# Mutating a nanobody against a YcgL domain-containing protein

The target is a YcgL domain-containing protein from Psittacicella.

Target sequence: MLVSVYVTKDSKFFLYVPFNPKFKNNLELYEDIPTEVKAKFKDGRFIKTINIKEKKLVQISNEEEFNQALANNGFYLFKIDESFVEKQIQQHLKTK

Starting nanobody, numbered sequentially along the chain: EVQLVESGGGLVQAGGSLRLSCVASGIDFDSAIMAWYRQPPGNERDWVATITPKKTYYADSVKGRFTVSRDNAKNTLYLQMNSLEPEDTATYYCWDWIYDIWGQGTLVTVSS

Backbone model:
């Protein structure tokens, strides 16, 4: 399953969506994403499209919550917390 | 498009100093979240230091000896290593948390 990753300009939020090649990374074409969510990413960055069957998403600690959000809502919104990031980086990964 | 390249490794005597560089291309460095890791010979890769837009963090084993910094104009992350010890011998890697990419590494050897 291909997933596209976006981050806000201030790097405070990540948005994960199912990849759609017809949308060419245009978030406005995703009808299932609420307008207020898309507005957060107006000045944001496209980061990558990744096959989640082949590689884990580093920012996702709860895969069940992530998968349910994609299936039920058509997106997953994740807020970056400084203490969470520090702990994740320190404890996560001697290798990838 | 996105690439990290470390440099500055080499052979140094115990008690010496060395500065590593990690040049990033294809990323927005102003809000980058990056880390240094090291892999001692025959061992797993260990966390060394993290830099966020707000703060820096260090592993206890390097605190007070190593300093992470960045030059946003040059898209370059630095690791200043002072008072080096033989146990600091490792391949040093930079890593970007947002993009989840690694550099190729630069070898640091500290002789006694």
């Amino acid at each position: 399953m291909l997933v596209s990753v976006y981050v806000t300009k201030d790097s405070k939020f990540f948005l994960y969506v199912p990849f759609n090649p017809k949308f060419k990374n245009n978030l406005e074409l995703y009808e299932d994403i609420p307008t207020e969510v898309k507005a957060k990413f107006k000045d944001g960055r496209f980061i990558k499209t990744i096959n989640i069957k082949e590689k884990k998403l580093v920012q996702i600690s709860n895969e069940e919550e992530f998968n349910q959000a994609l299936a039920n809502n058509g997106f997953y919104l994740f807020k970056i917390d400084e203490s969470f990031v520090e702990k994740q980086i320190q404890q996560h990964l001697k290798t990838k | 498009e996105v690439q990290l390249v470390e440099s500055g490794g080499g052979l140094v005597q115990a008690g010496g100093s060395l500065r590593l560089s990690c040049v990033a291309s294809g990323i927005d460095f102003d809000s980058a979240i990056m880390a240094w890791y090291r892999q001692p010979p025959g061992n797993e890769r260990d966390w060394v230091a993290t830099i966020t837009p707000k703060k820096t963090y260090y592993a206890d084993s390097v605190k007070g000896r190593f300093t992470v910094s960045r030059d946003n104009a040059k898209n370059t992350l630095y690791l200043q290593m002072n008072s080096l010890e033989p146990e600091d011998t490792a391949t040093y890697y930079c890593w970007d948390w947002i993009y989840d990419i690694w550099g190729q590494g630069t070898l640091v050897t500290v002789s006694s």

All structures and binding changes described here are computational predictions, not experimental observations.

## Lys55→Arg, Tyr57→Asp and Ile98→Lys

This variant scores far below the starting design, which remains the baseline. It has no reliable modelled pose. In the baseline, CDR2 residue Lys55 grazes target Glu82, Tyr57 hydrogen-bonds to that glutamate, and CDR3 residue Ile98 lies against target Phe14 and Ile47. Placing an acid beside glutamates and a charge on a hydrophobic patch could both be costly.

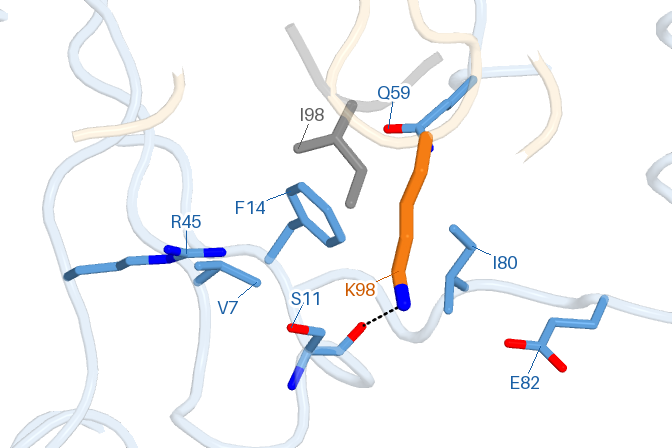
Ile98→Lys near target Val7, Phe14 and Ile80, with the old side chain gray, the new one orange and target residues blue. Each close-up shows one of several predicted models, with close polar atoms joined by dashes; a bond that most other predictions lack is treated as absent in the text.

## Tyr57→Leu and Tyr99→His

Predicted affinity is lower with this pair. Leu57 still touches target Glu86 but lacks the hydroxyl that bonded to Glu82. In CDR3, His99 preserves the tyrosine's contacts with target Ile47 and the Lys48 backbone. The lost hydrogen bond may matter, though neither mutation is isolated.

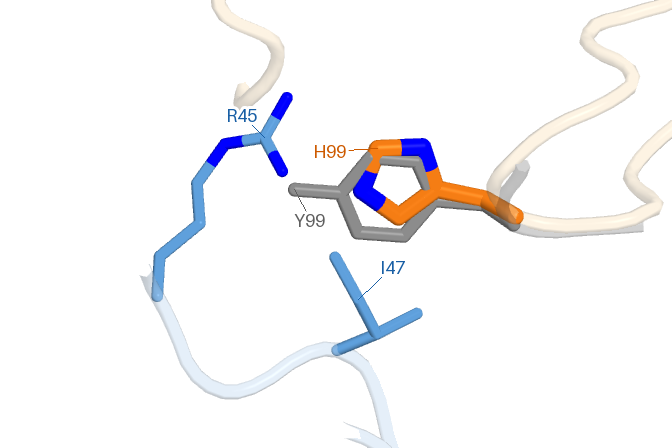
Tyr99→His beside target Arg45 and Ile47.

## Asp28→Phe, Lys55→Arg and Tyr99→Asp

Together these mutations are predicted to improve binding, and all three enter the baseline. In CDR1, Asp28 only brushes target Arg45, whereas Phe28 rests against Thr8, Lys9, Gly44 and Arg45. Asp99 gives up the tyrosine's contacts for a salt bridge to the same arginine, while binder Arg55 remains marginal. Target Arg45 thus gains two plausibly complementary partners: a ring to pack against and a carboxylate for its charge.

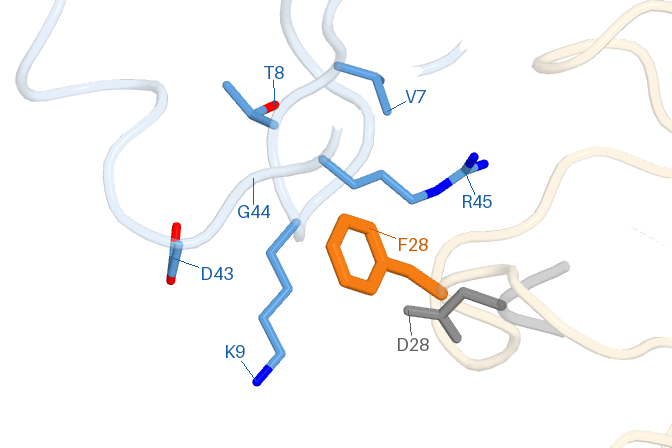
Asp28→Phe among target Thr8, Lys9, Gly44 and Arg45.

## Tyr57→Arg

This CDR2 mutation is predicted to be tolerated, without gain, and is not kept. A salt bridge to target Glu86 replaces the hydrogen bond to Glu82 and the packing on Glu86, apparently an even exchange.

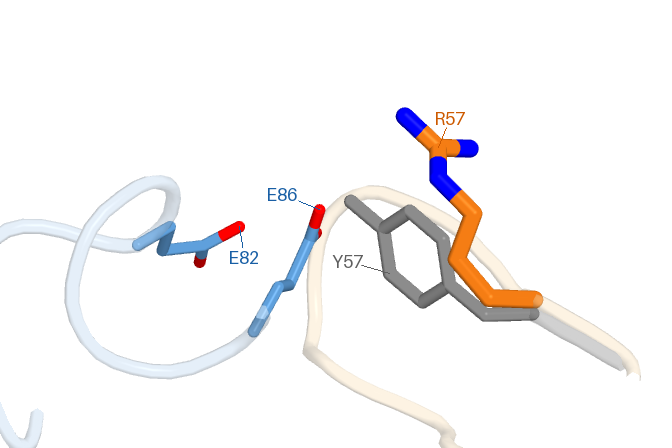
Tyr57→Arg near target Glu82 and Glu86.

## Phe28→Leu and Asp99→Ser

The variant is expected to be a much weaker binder. Leu28 retains target Lys9 and Arg45 but no longer reaches Thr8 or Gly44, and the short, neutral Ser99 cannot form the salt bridge to Arg45. Either loss could contribute.

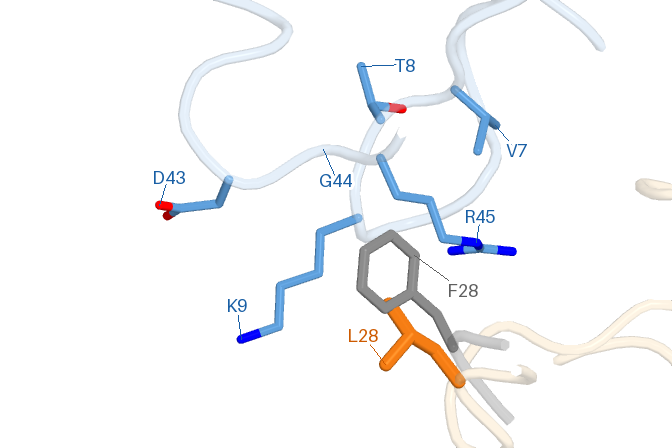
Phe28→Leu beside target Thr8, Lys9, Gly44 and Arg45.

## Phe28→Asp and Asp99→Leu

This combination is predicted to be severely damaging. No dependable pose emerges, so the new contacts are unknown. The mutations remove both the ring and the carboxylate that engage target Arg45, and an acid at binder position 28 does not appear to compensate.

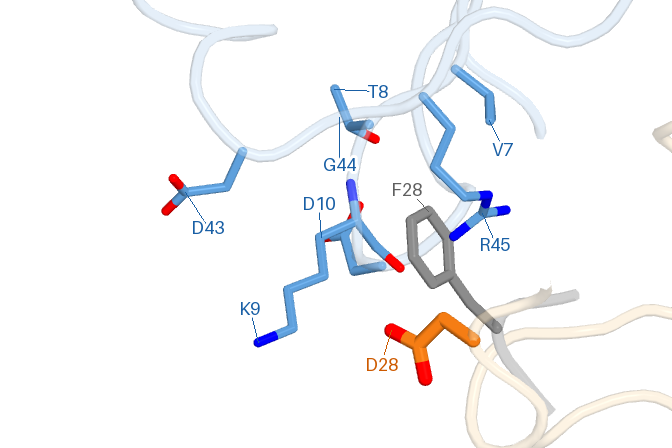
Phe28→Asp near target Lys9, Asp10 and Arg45.

## Arg55→Lys

Predicted affinity is essentially unchanged, and arginine stays. Lys55 forms a salt bridge with target Glu86, where the arginine only skims Glu82. An exposed ion pair competes with water, which may explain why it adds so little.

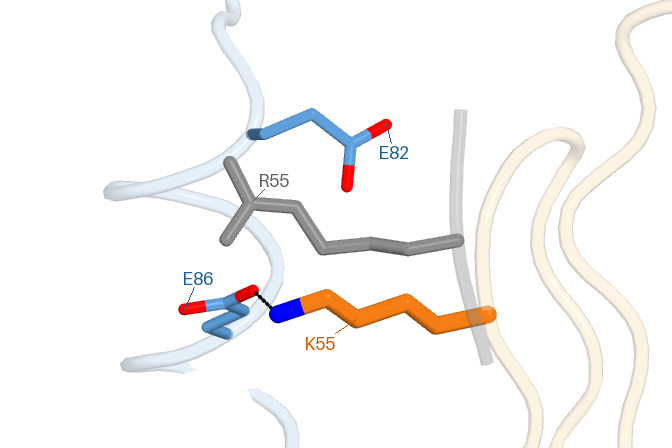
Arg55→Lys near target Glu82 and Glu86.

## Phe28→Asn and Trp97→Leu

The pair scores level with the baseline and is not adopted. Asn28 trades the ring's packing for a hydrogen bond to the target Lys9 backbone. In CDR3, Trp97 spans a broad surface including target Phe14, Val58, Ile80 and the helix from Phe84 to Ile89; Leu97 touches just Phe84 and Gln88. Neither large ring seems indispensable, although opposing effects could be cancelling.

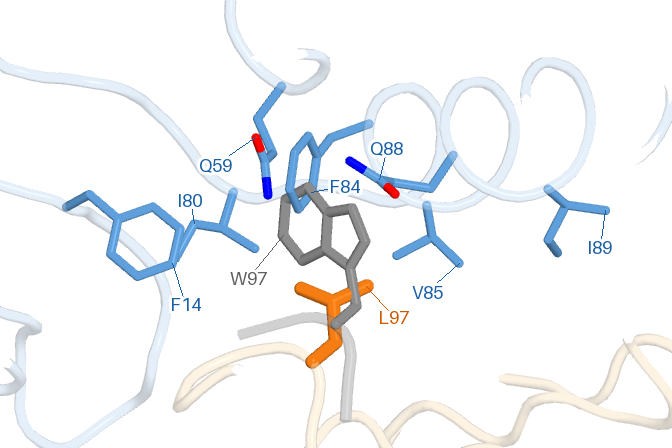
Trp97→Leu near target Phe14, Ile80, Phe84 and Gln88.

## Trp95→Tyr and Trp97→Leu

These two CDR3 mutations are predicted to be advantageous, and both are carried forward. Tyr95 has no persistent contact, whereas Trp95 meets target Val58, Ile89 and His92. Leu97 keeps only Gln88 from its predecessor's broad footprint. Elsewhere, binder Asp100 gains a salt bridge to target Lys55. Smaller side chains may let the loop settle more comfortably, but the contacts alone do not explain the gain.

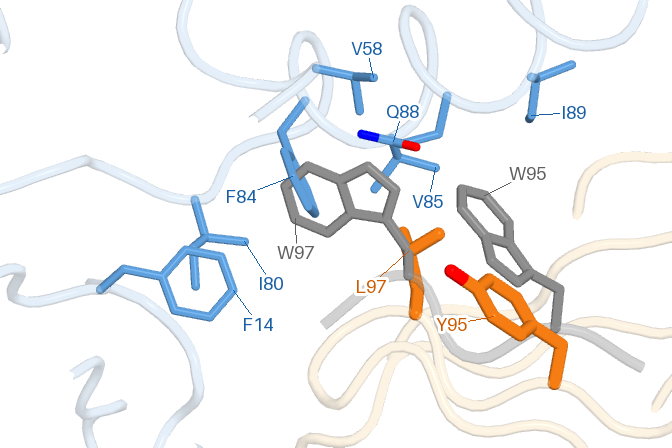
Trp95→Tyr and Trp97→Leu near target Val58, Val85, Gln88 and Ile89.

## Phe28→Asn and Asp99→His

This variant scores well below the new baseline. Asn28 finds no lasting partner, and nearby binder residues Ile27 and Ser31 also lose contacts. His99 hydrogen-bonds to target Arg45 and touches Ile47 and Lys48, but offers no negative charge. Since Asn28 appeared in a tolerated pair earlier, suspicion falls on position 99, though the background differs.

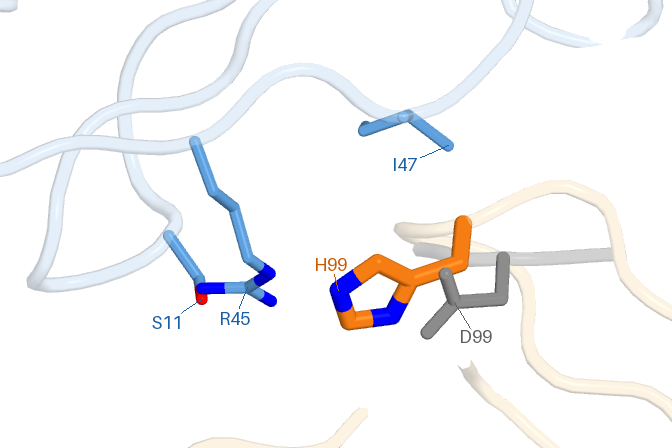
Asp99→His beside target Arg45 and Ile47.

## Lys54→Glu

Reversing this CDR2 charge leaves predicted affinity about the same, so lysine is retained. Lys54 has no stable partner, while Glu54 pairs with target Lys12. Once more, an extra salt bridge brings no evident benefit.

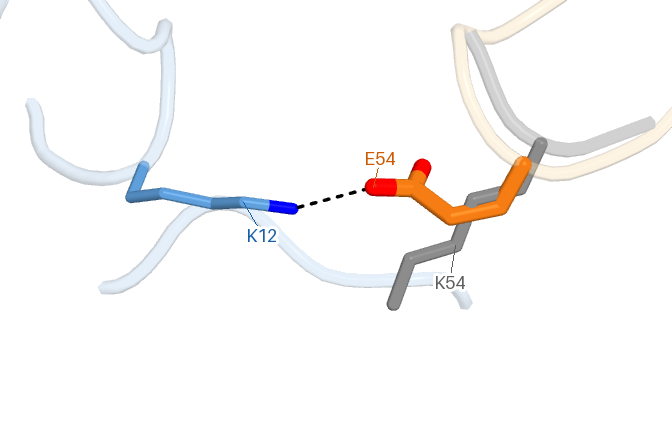
Lys54→Glu beside target Lys12.

## Ile33→Asp, Arg55→His and Asp99→Asn

The three mutations are predicted to impair binding. In CDR1, Asp33 puts a charge against hydrophobic target Val85, previously met by isoleucine. His55 loses the faint contact with target Glu82, and Asn99 exchanges the Arg45 salt bridge for contacts with Ile47 and Lys48. The whole pose also shifts, making the cause hard to assign.

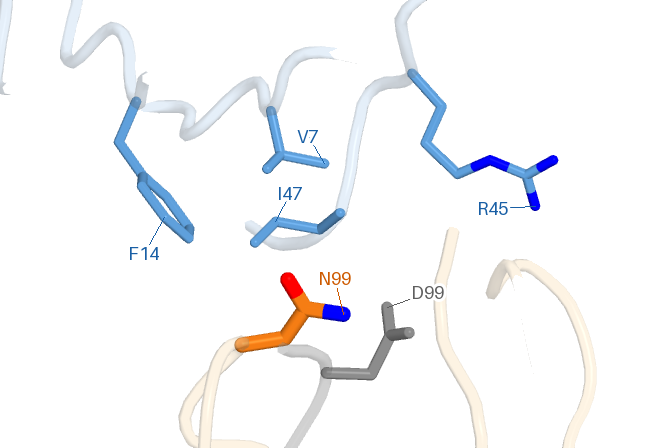
Asp99→Asn near target Arg45 and Ile47.

## Phe28→Ser and Asp100→Trp

Predicted affinity is far lower for this variant. In CDR3, Trp100 packs against target Val5, Ile47, Lys48, Ile50 and Leu57, but forfeits the aspartate's salt bridges to Lys48 and Lys55. Ser28 makes no consistent contact, and binder Ser31 loses hydrogen bonds. The added hydrophobic surface apparently cannot repay these losses.

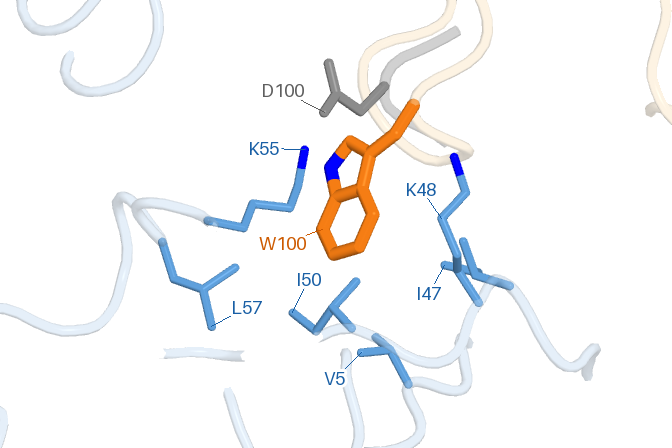
Asp100→Trp among target Val5, Ile47, Lys48, Lys55 and Leu57.

## Ile33→Trp

The larger side chain is predicted to be tolerated but no better, and Ile33 stays. Tryptophan extends the contact from target Val85 to Ile80, Asp81, Glu82 and Phe84. This CDR1 position evidently has room, although covering acidic residues may offset the extra packing.

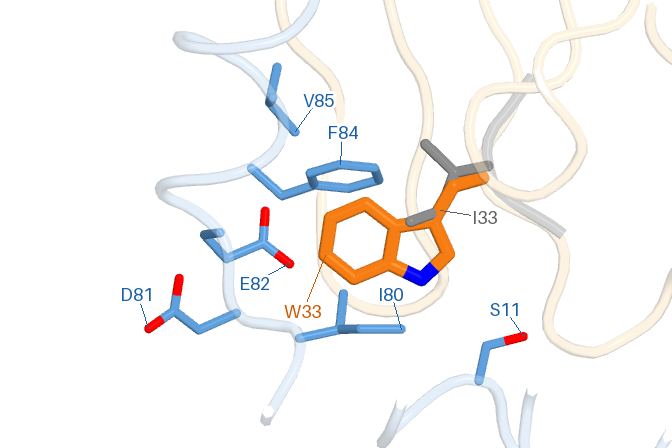
Ile33→Trp against target Ile80, Glu82, Phe84 and Val85.

## Tyr57→Arg with Tyr95 and Leu97 in place

This time the variant is expected to be a stronger binder, and it becomes the baseline. Tyr57 here lies against target Val85 and Ile89, while Arg57 holds no steady contact. Framework residue Tyr37, however, gains packing on target Ile89 and Leu93 and a hydrogen bond to the Ile89 backbone. Removing the ring may let the framework approach the helix. The same mutation was neutral before CDR3 changed, so its value seems to depend on context.

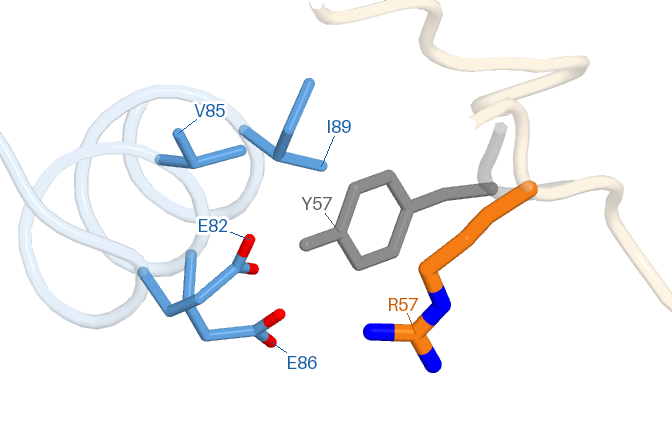
Tyr57→Arg near target Val85, Glu86 and Ile89.

## Asp99→Met

This single mutation is predicted to be highly damaging. Met99 packs against target Arg45 and Ile47 but cannot supply the salt bridge, and binder Ile27, Phe28 and Tyr37 each lose a contact. The result isolates position 99 and suggests that its charge anchors the interface, consistent with every earlier replacement of this aspartate.

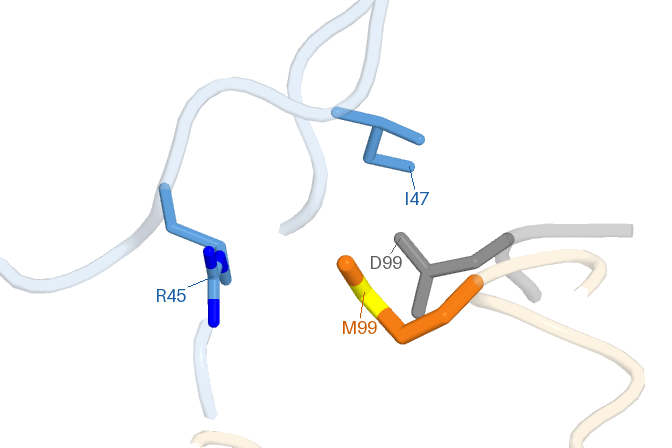
Asp99→Met beside target Arg45 and Ile47.

## Phe28→Trp and Asp100→Leu

The variant scores far below the baseline and yields no trustworthy pose. Tryptophan may be too bulky for the site Phe28 occupies beside target Gly44, and leucine cannot reproduce the hydrogen bond from Asp100 to target His92. The two effects cannot be separated.

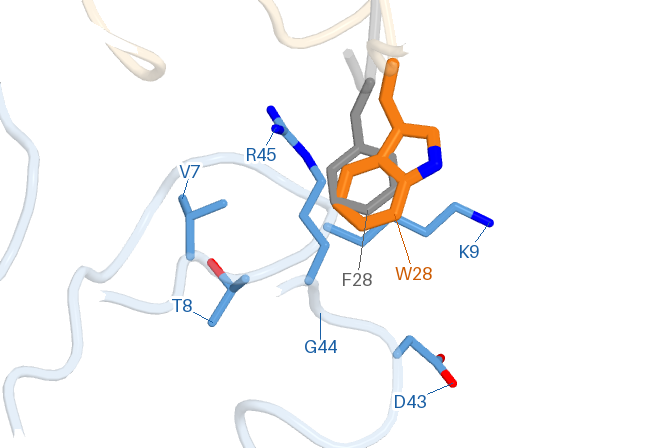
Phe28→Trp near target Thr8, Lys9, Gly44 and Arg45.

## Arg57→Pro

Predicted affinity hardly moves, and Arg57 is kept. Neither residue contacts the target consistently. That proline serves equally well suggests the earlier gain owes more to removing tyrosine than to adding charge.

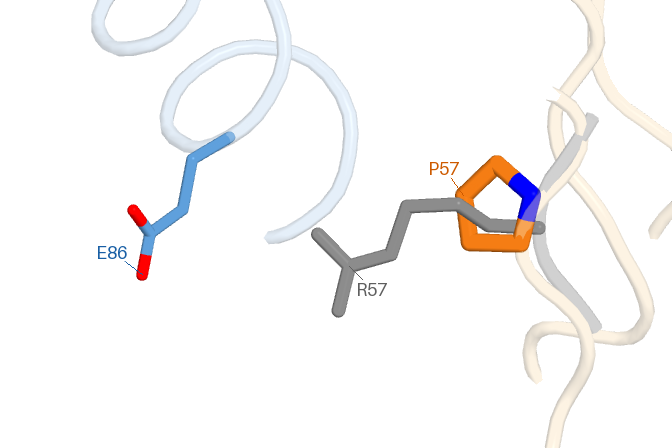
Arg57→Pro near target Glu86.

## Ile33→Leu and Leu97→Ile

These conservative swaps score on a par with the baseline, which stands. Leu33 loosens the contact with target Val85. Ile97 keeps the packing on Val85, Gln88 and Ile89 and adds Phe84, but lacks the backbone hydrogen bond to Gln88. This hydrophobic helix face seems to accept either isomer.

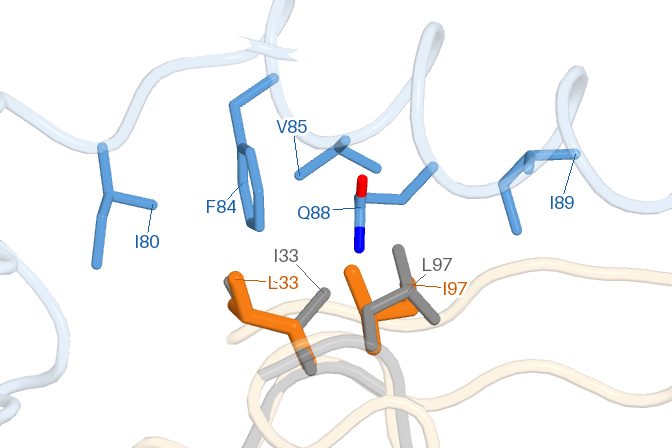
Leu97→Ile and Ile33→Leu near target Phe84, Val85, Gln88 and Ile89.

## What the predictions favor

The best design carries Asp28→Phe, Lys55→Arg, Tyr57→Arg, Trp95→Tyr, Trp97→Leu and Tyr99→Asp. It scores far above the start and has a confidently modelled interface.

Final sequence: EVQLVESGGGLVQAGGSLRLSCVASGIFFDSAIMAWYRQPPGNERDWVATITPKRTRYADSVKGRFTVSRDNAKNTLYLQMNSLEPEDTATYYCYDLIDDIWGQGTLVTVSS

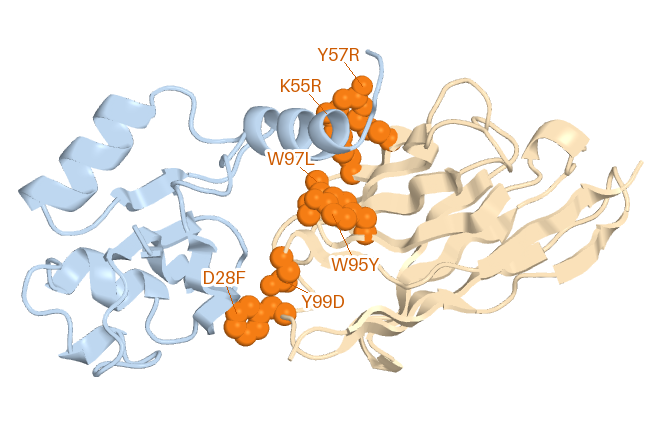
The final complex, with the target pale blue, the binder pale orange and side chains that differ from the start as orange spheres.

Above all, the predictions favor aspartate at binder position 99, paired with target Arg45. Phe28 packs beside that arginine, though asparagine is tolerated in one combination. Binder Ser31 hydrogen-bonds to target Lys9 and Ser11, and Ile98 provides a hydrophobic partner for target Val7 and Phe14.

Along the target helix from Val85 to His92, the favored arrangement uses aliphatic Ile33 and Leu97, with Tyr95 and Asp100 hydrogen-bonding to His92. Framework residues Tyr37 and Trp47 cover target Ile89 and Leu93, apparently helped by the absence of tyrosine at binder position 57.

The change most clearly to avoid is loss of the charge at binder position 99. Hydrophobic replacements of Asp100 and charges at binder positions 33 or 98 are also suspect, though they appear only alongside other mutations. Extra salt bridges from CDR2 and added bulk at position 33 offer little predicted benefit.